# A minibinder for a PadR-family transcription regulator

The target was a transcription regulator PadR N-terminal domain-containing protein, possibly represented here by a single domain. Its site was a largely hydrophobic surface formed by several helices, bordered by charged side chains and an extended N-terminal segment.

Target sequence: MKKKESILTNLTKLYTLSLLKKKSRHGYDIITTFSARTGKKLSPGQIYPLLDQMKKDGLLRVTIEFQGDRKRKVYSITEKGKKLYNHISDIIKDIIS

The binder had 65 residues, folded into a short strand and three helices.

Starting binder sequence: DNVIAIIFSEEDKERLRRVLPAVGFDAFLAVLREILRRQGFSDLDIEMLVEVFRDVYEEKVEEAQ

Predicted complex (target, then binder):
Amino acid sequence: MKKKESILTNLTKLYTLSLLKKKSRHGYDIITTFSARTGKKLSPGQIYPLLDQMKKDGLLRVTIEFQGDRKRKVYSITEKGKKLYNHISDIIKDIIS
Amino acid sequence: DNVIAIIFSEEDKERLRRVLPAVGFDAFLAVLREILRRQGFSDLDIEMLVEVFRDVYEEKVEEAQ
């Protein structure tokens, strides 16, 4: 497997952590926020399996909310997720400095 | 875990660091997009990383206030 494929997976993970660092979000909110900011479409088929893996890795926590009659998953960043984001954020700050 | 270090060679980092003080953040992002595009990243992945860089830059600017 090429490093670029691993990097692509990590870039989507990194973006997801950056959004959830700010506040908890529904999975759909992650998709729509990306589209609103960039004009690009983020596929649900890409993001939802990634969210499940990140939960399994302990980077995210999931809770259930009801919006009317519908049950929705709410994703929240964990302390482990914050540590990962902050590590990468520090590397980026070094580049920007 | 060092995703950024793998993507960005020391040469790429030096190039990015030179352009920011000389030209500004919009030019920095243009160089960043060029580096990623030449490495074969999709537009989707490029814009994901651009948004993370923008968030980090805005945090740094706010901390300097």

All structures and binding outcomes described here were predicted by computer, and none was measured. Each variant was compared with the parent sequence, meaning the best design up to that point, and its substitutions were carried forward only if it came out ahead.

## The third helix and the strand

The first variant was p.Leu44Gln/p.Phe53Ile, both on the binder's third helix, where Leu44 had rested against target Phe34 and Phe53 against target Ile92, Ile95 and Ile96. It came out behind in the prediction. Binder Gln44 lay against target Gly39 and Lys40 instead, while Ile53 reached only target Ile92. Both substitutions gave up hydrophobic contact, so either could have been responsible.

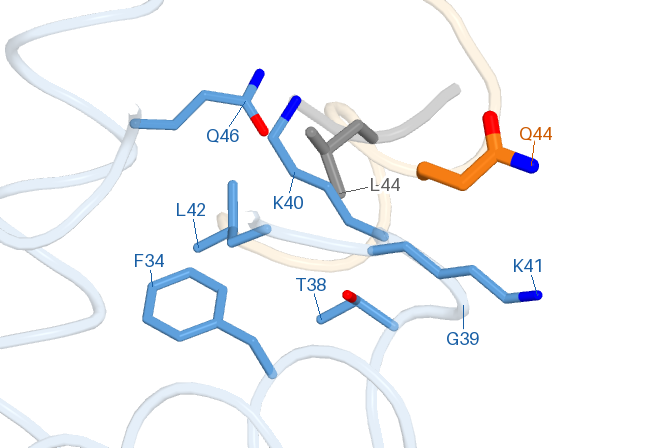
The p.Leu44Gln substitution, old side chain gray and new orange, with target residues including Phe34 and Lys40 in blue. These views use one predicted model apiece and draw its polar contacts as dashes; a bond that most other predictions lack is treated as absent in the text.

In p.Asp45Asn/p.Phe53Leu, the same aromatic ring was replaced along with binder Asp45, which had touched target Leu8 and Leu11. The prediction put this pair behind. Binder Asn45 retained only target Leu11, and Leu53 only target Ile92. Leucine is hydrophobic, but it apparently lacked the reach to span the target's isoleucine cluster.

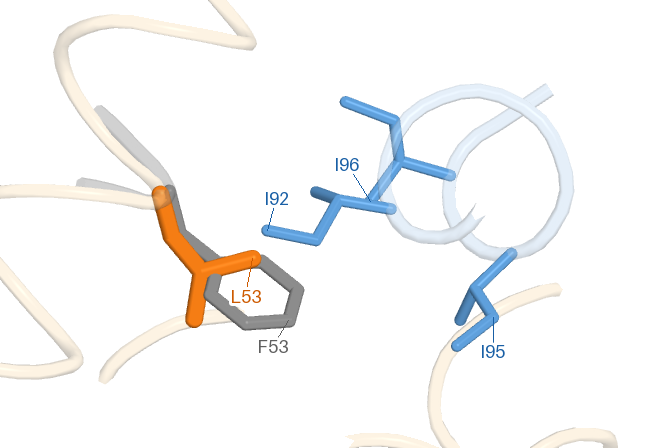
The p.Phe53Leu substitution beside target Ile92, Ile95 and Ile96.

On the binder's strand, p.Ile4Trp/p.Ile6Val altered residues that had met target Ile91 and Ile7, respectively. The result was about level with the parent sequence. The tryptophan added target Leu14 and Ile88, whereas the valine merely grazed target Lys3, so a gain may have offset a loss.

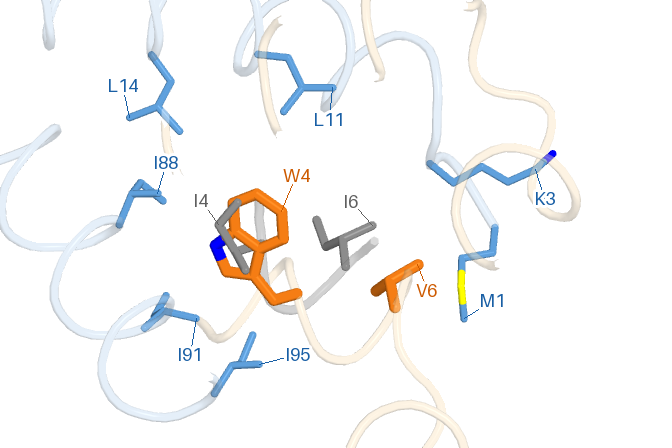
The p.Ile4Trp/p.Ile6Val substitutions with target Lys3, Leu14, Ile88 and Ile91.

Next came p.Phe41Leu/p.Val56Thr. Binder Phe41, in a loop, had covered target Ile7, Leu8 and Leu11, and Val56, on the third helix, had sat among target Ser89, Ile92, Lys93 and Ile96. The prediction hardly moved. The leucine kept only target Leu11, suggesting that this ring was dispensable. Threonine, shaped much like valine, preserved all its neighbours except target Ser89.

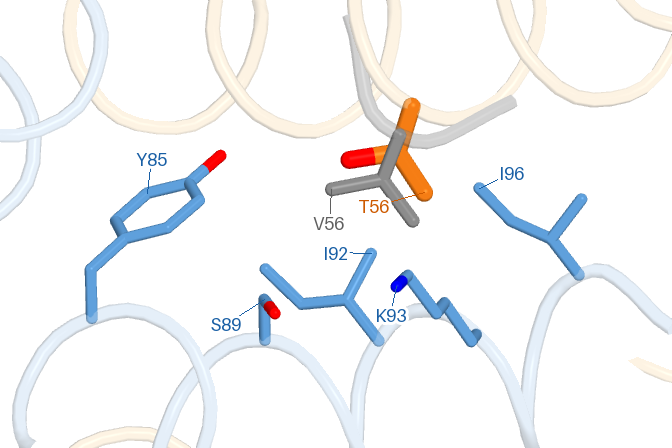
The p.Val56Thr substitution among target Ser89, Ile92, Lys93 and Ile96.

The variant p.Asp1Glu/p.Ile4Val lengthened the binder's first residue, which had no stable partner, and shortened the strand residue lying on target Ile91. It came out roughly even. Binder Glu1 remained free and Val4 only brushed target Ile88 and Ile91, implying that packing there contributed little.

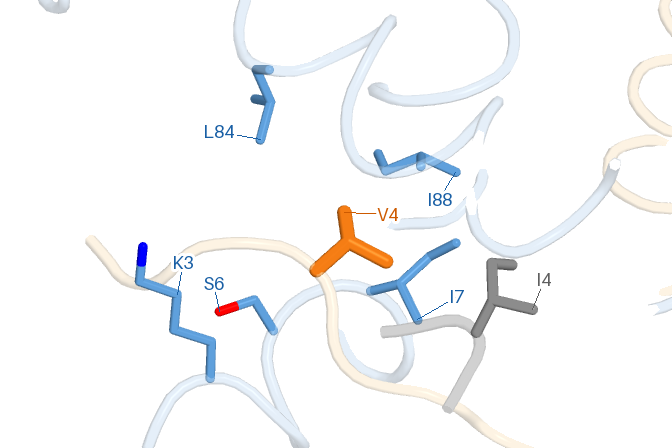
The p.Ile4Val substitution near target Ile88, with the old binder overlaid on the new pose.

With p.Ile7Thr/p.Leu49Arg, polar side chains replaced binder Ile7, which had touched the target's own Ile7, and third-helix Leu49, which had touched target Leu11. This variant fell behind in the prediction. The threonine made no lasting contact, and the arginine stayed against target Leu11. Lost packing or a charge beside a hydrophobic surface could each explain the cost.

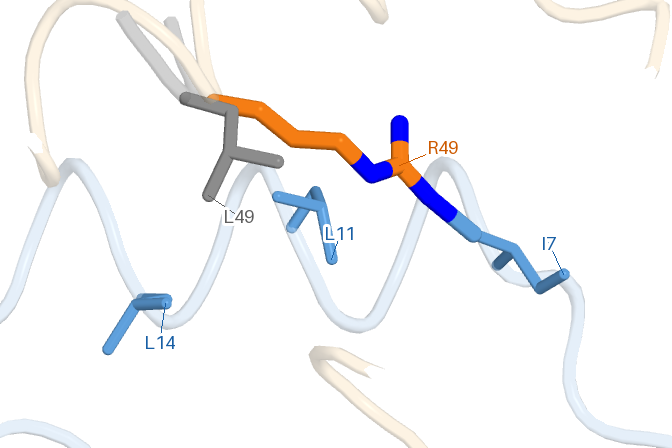
The p.Leu49Arg substitution with target Ile7, Leu11 and Leu14.

## The first helix and the charged rim

The substitutions p.Arg17Ser/p.Leu20Trp lay in the binder's first helix. Its Arg17 had formed a salt bridge and a backbone hydrogen bond with target Asp94 while leaning on target Ile95, and its Leu20 had touched target Ile96. The variant came out about level. Serine and tryptophan hydrogen-bonded to the backbone of target Ile95 and Ile96, respectively, perhaps compensating for the lost charge pair.

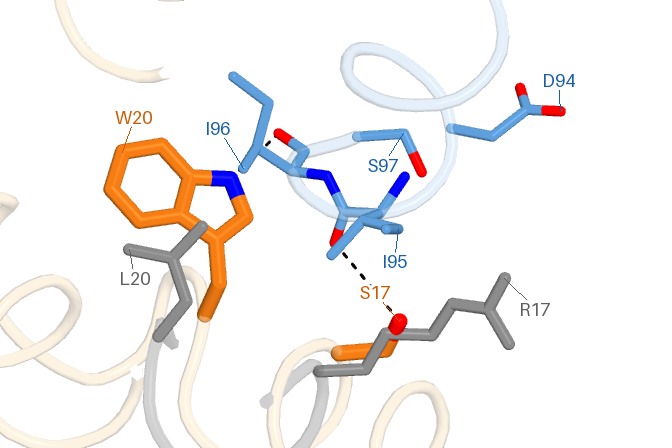
The p.Arg17Ser/p.Leu20Trp substitutions alongside target Asp94 through Ser97.

In p.Arg17Lys/p.Phe41Leu, the binder exchanged the arginine paired with target Asp94 and the ring covering target Ile7, Leu8 and Leu11. Predicted binding was essentially unchanged. Lysine, also positively charged, maintained the salt bridge. The leucine scarcely reached target Leu11, again suggesting that this loop needed no ring.

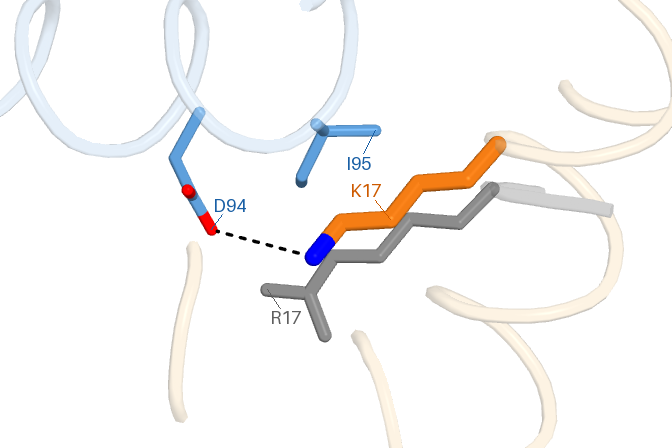
The p.Arg17Lys substitution next to target Asp94 and Ile95.

The pair p.Val3Glu/p.Asp55Trp affected binder Val3, a loop residue against target Asn10, and third-helix Asp55, salt-bridged to target Lys22 and Arg37. Neither variant nor parent sequence came out clearly ahead. The binder shifted, placing Glu3 against target Leu8 and Thr9, and Trp55 against target Leu19, Lys22 and Arg37. Packing along those long side chains may have stood in for the salt bridges.

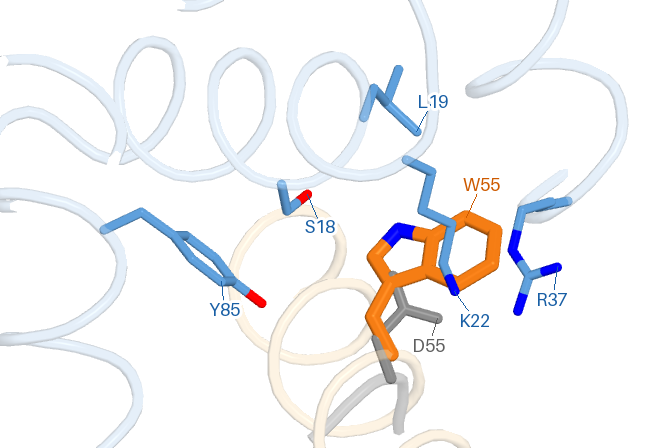
The p.Asp55Trp substitution with target Leu19, Lys22 and Arg37.

## The helical faces

The variant p.Gln39Arg/p.Phe53Tyr changed a second-helix residue whose backbone had hydrogen-bonded to target Lys4, and added a hydroxyl to the ring on the target's isoleucine cluster. It came out behind. Binder Arg39 only grazed target Lys4, and Tyr53 kept target Ile92 and Ile96 but lost Ile95. A polar hydroxyl probably suited this patch poorly, although the lost hydrogen bond could also have mattered.

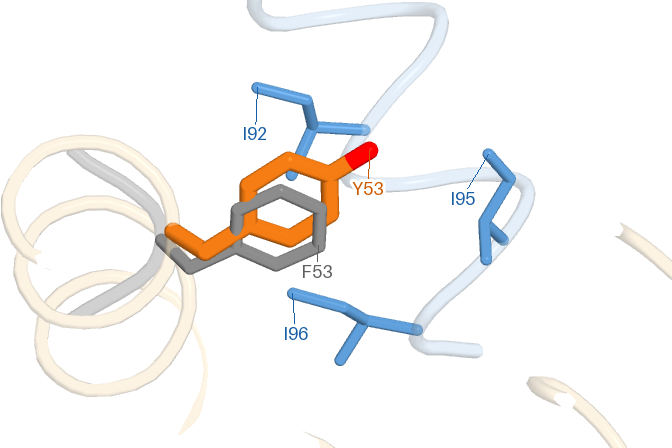
The p.Phe53Tyr substitution facing target Ile92, Ile95 and Ile96.

Leucines arrived in p.Ile7Leu/p.Val52Leu, replacing the strand residue on target Ile7 and a third-helix valine on target Leu14 and Tyr15. The prediction stayed about level. Binder Leu7 made only glancing contact and Leu52 kept just target Leu14, so these positions seemed to tolerate modest changes in hydrophobic shape.

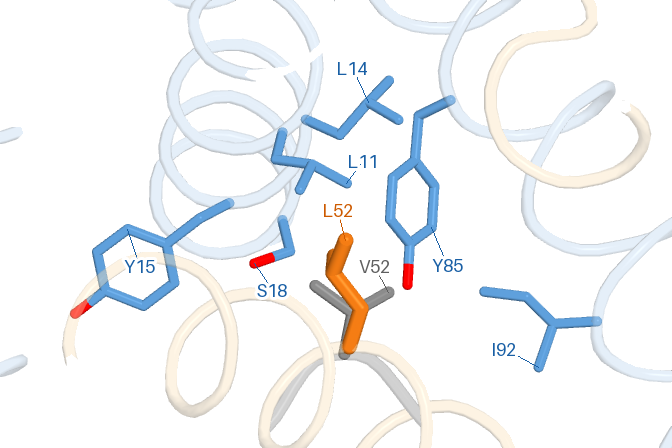
The p.Val52Leu substitution near target Leu14 and Tyr15.

Before p.Leu16Pro/p.Leu44Tyr, the two binder leucines had rested on target Ile95 and Phe34, respectively. This variant came out far behind in the prediction. The binder could not be placed reliably, leaving no contacts to interpret. Proline lacks the backbone amide hydrogen that a helix needs and may have disrupted the first helix, though the bulky tyrosine could have contributed.

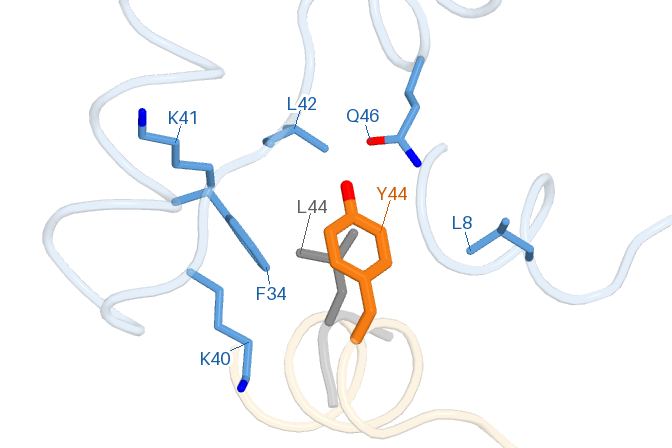
The p.Leu44Tyr substitution with target Phe34, Lys40 and Leu42.

## The target's N-terminal segment

The variant p.Ile7Glu/p.Gly40Glu introduced acids at the strand position touching target Ile7 and at a loop glycine that had brushed target Lys4. It came out ahead in the prediction and became the parent sequence. Binder Glu7 formed a salt bridge with target Lys4, while Glu40 found no steady partner. Elsewhere, binder Asp1 paired with target Lys13, and Val3 moved onto target Leu8 and Thr9. Charge complementarity with this lysine-rich segment was the likely benefit, but neither substitution was tested alone.

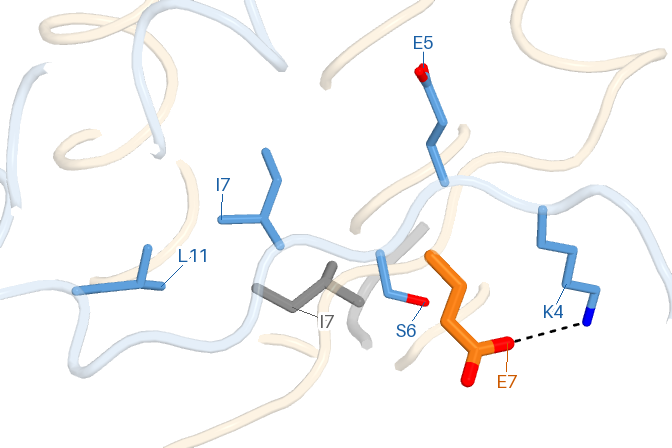
The p.Ile7Glu substitution beside target Lys4 through Ile7.

Then p.Asp1Gln/p.Asp45Arg replaced the binder aspartate newly paired with target Lys13 and the one lying on target Leu11. The prediction placed it behind the new parent sequence. Binder Gln1 traded the salt bridge for a backbone hydrogen bond to target Asn10, and Arg45 remained on target Leu11. Making the binder more positive probably worked against it on this basic target.

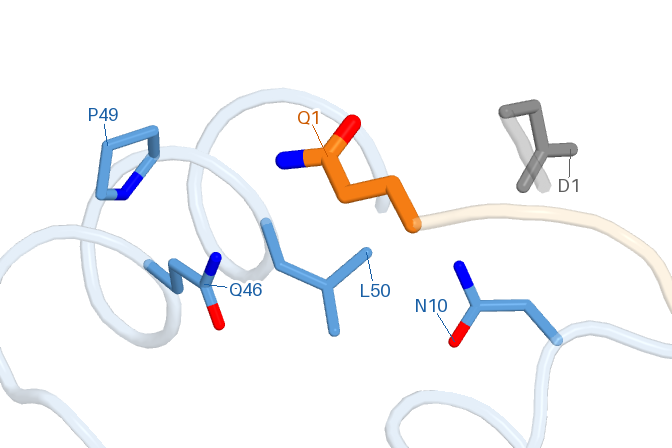
The p.Asp1Gln substitution near target Asn10, with the old binder overlaid on the new pose.

## The pocket around target Tyr15 and Phe34

In p.Ala27Gly/p.Met48Leu, the second-helix alanine had made no stable target contact, whereas the third-helix methionine had nestled among target Leu11, Thr12, Tyr15, Phe34 and Leu42. The variant came out ahead, and both substitutions were kept. Binder Leu48 touched the same residues and Gly27 none, so the contacts did not explain the gain. Leucine, being less flexible, may have filled the pocket more snugly.

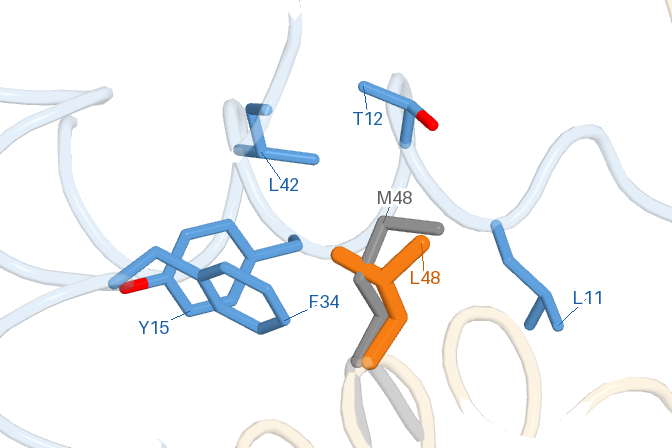
The p.Met48Leu substitution among target Leu11, Thr12, Tyr15, Phe34 and Leu42.

The pair p.Leu20Val/p.Leu48Val shortened that pocket residue along with binder Leu20, which by then only skimmed target Ile96. It landed far behind in the prediction. Binder Val20 had no steady contact, and Val48 lost target Thr12 and Leu42 while picking up Thr38 and Lys40. Valine probably underfilled the pocket, and its branching close to the backbone also suits helices less well.

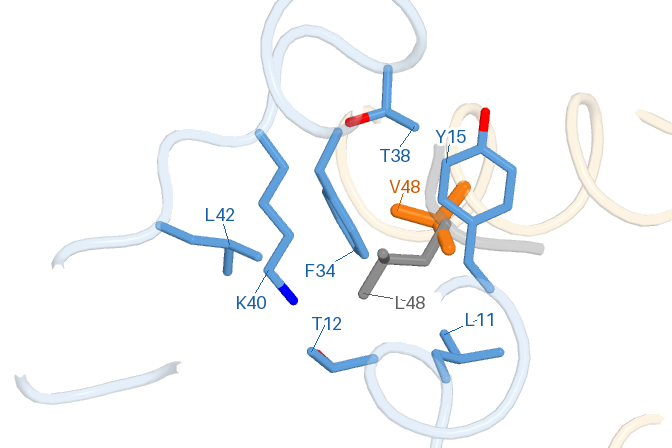
The p.Leu48Val substitution with target Thr12, Tyr15, Phe34 and Leu42.

In p.Asp45Phe/p.Leu48Val, the same pocket substitution accompanied a ring replacing the aspartate on target Leu11. This too came out far behind. The binder shifted, with Phe45 touching target Ile7 and Leu11, and Val48 retaining only target Leu11 and Phe34. Two large setbacks sharing the valine pointed toward it, without isolating it.

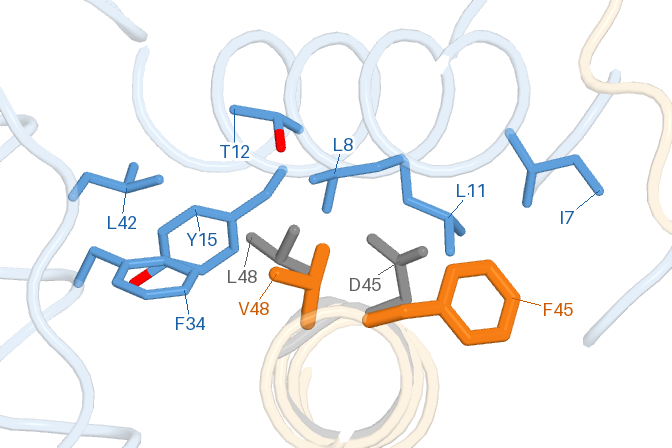
The p.Asp45Phe/p.Leu48Val substitutions near target Ile7, Leu11 and Phe34.

## The strand and the third helix's tip

The variant p.Ile6Val/p.Lys60Met involved separate edges of the interface. Binder Ile6 had shared a backbone hydrogen bond with target Ile7 and touched target Ile7 and Leu11, while Lys60 had grazed target Lys93, Ile96 and Ser97. The prediction put the variant ahead, making it the parent sequence. Binder Val6 kept the backbone bond, Phe8 settled onto target Ile7, and Met60 lay against target Lys93 and Ile96. Methionine plausibly added packing and relieved repulsion between lysines, though the smaller valine may also have made room for binder Phe8.

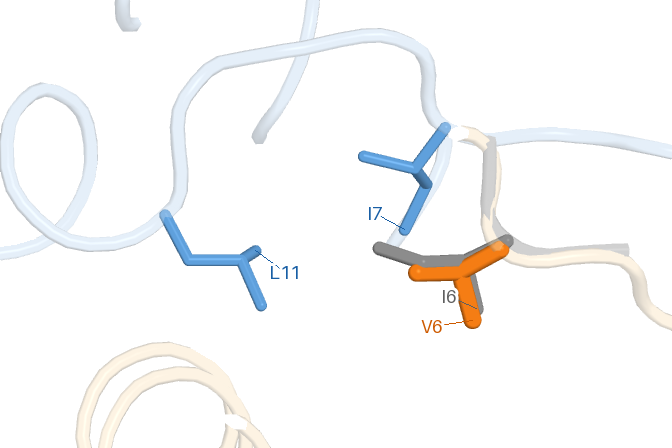
The p.Ile6Val substitution beside target Ile7 and Leu11.

## The whole interface

The best design carried p.Ile6Val/p.Ile7Glu/p.Ala27Gly/p.Gly40Glu/p.Met48Leu/p.Lys60Met. It came out far ahead of the starting binder in the prediction, with a confidently modelled interface.

Final binder sequence: DNVIAVEFSEEDKERLRRVLPAVGFDGFLAVLREILRRQEFSDLDIELLVEVFRDVYEEMVEEAQ

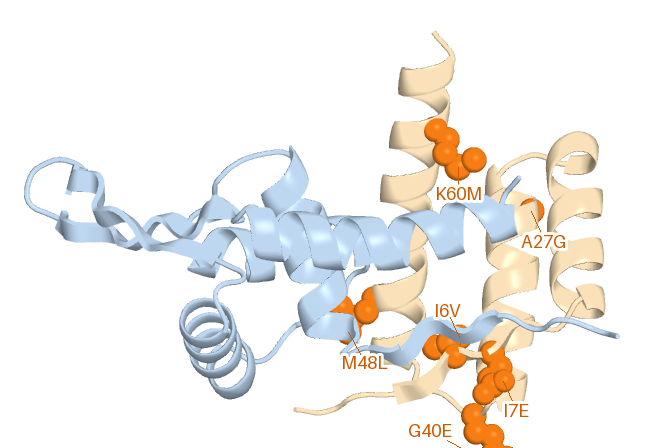
The final complex, with the target pale blue, the binder pale orange and side chains differing from the start as orange spheres.

Because substitutions came in pairs, the preferences of single positions remained inferences. The predictions favored a hydrophobic third helix, with binder Leu48 in the pocket around target Tyr15 and Phe34, and binder Phe53 across target Ile92, Ile95 and Ile96. Binder Leu44, Leu49 and Met60 extended that face, while positions 52 and 56 accepted conservative changes.

Around this core, the predictions favored acids facing the target's basic residues, notably binder Glu7 with target Lys4 and binder Asp1 with target Lys13, beside a strand paired to the target's backbone. Binder positions 4, 17, 41 and 55 were more forgiving. The predictions disfavored variants that put valine at binder position 48, replaced Phe53 even with tyrosine, set arginine against target Leu11, or introduced proline into the first helix.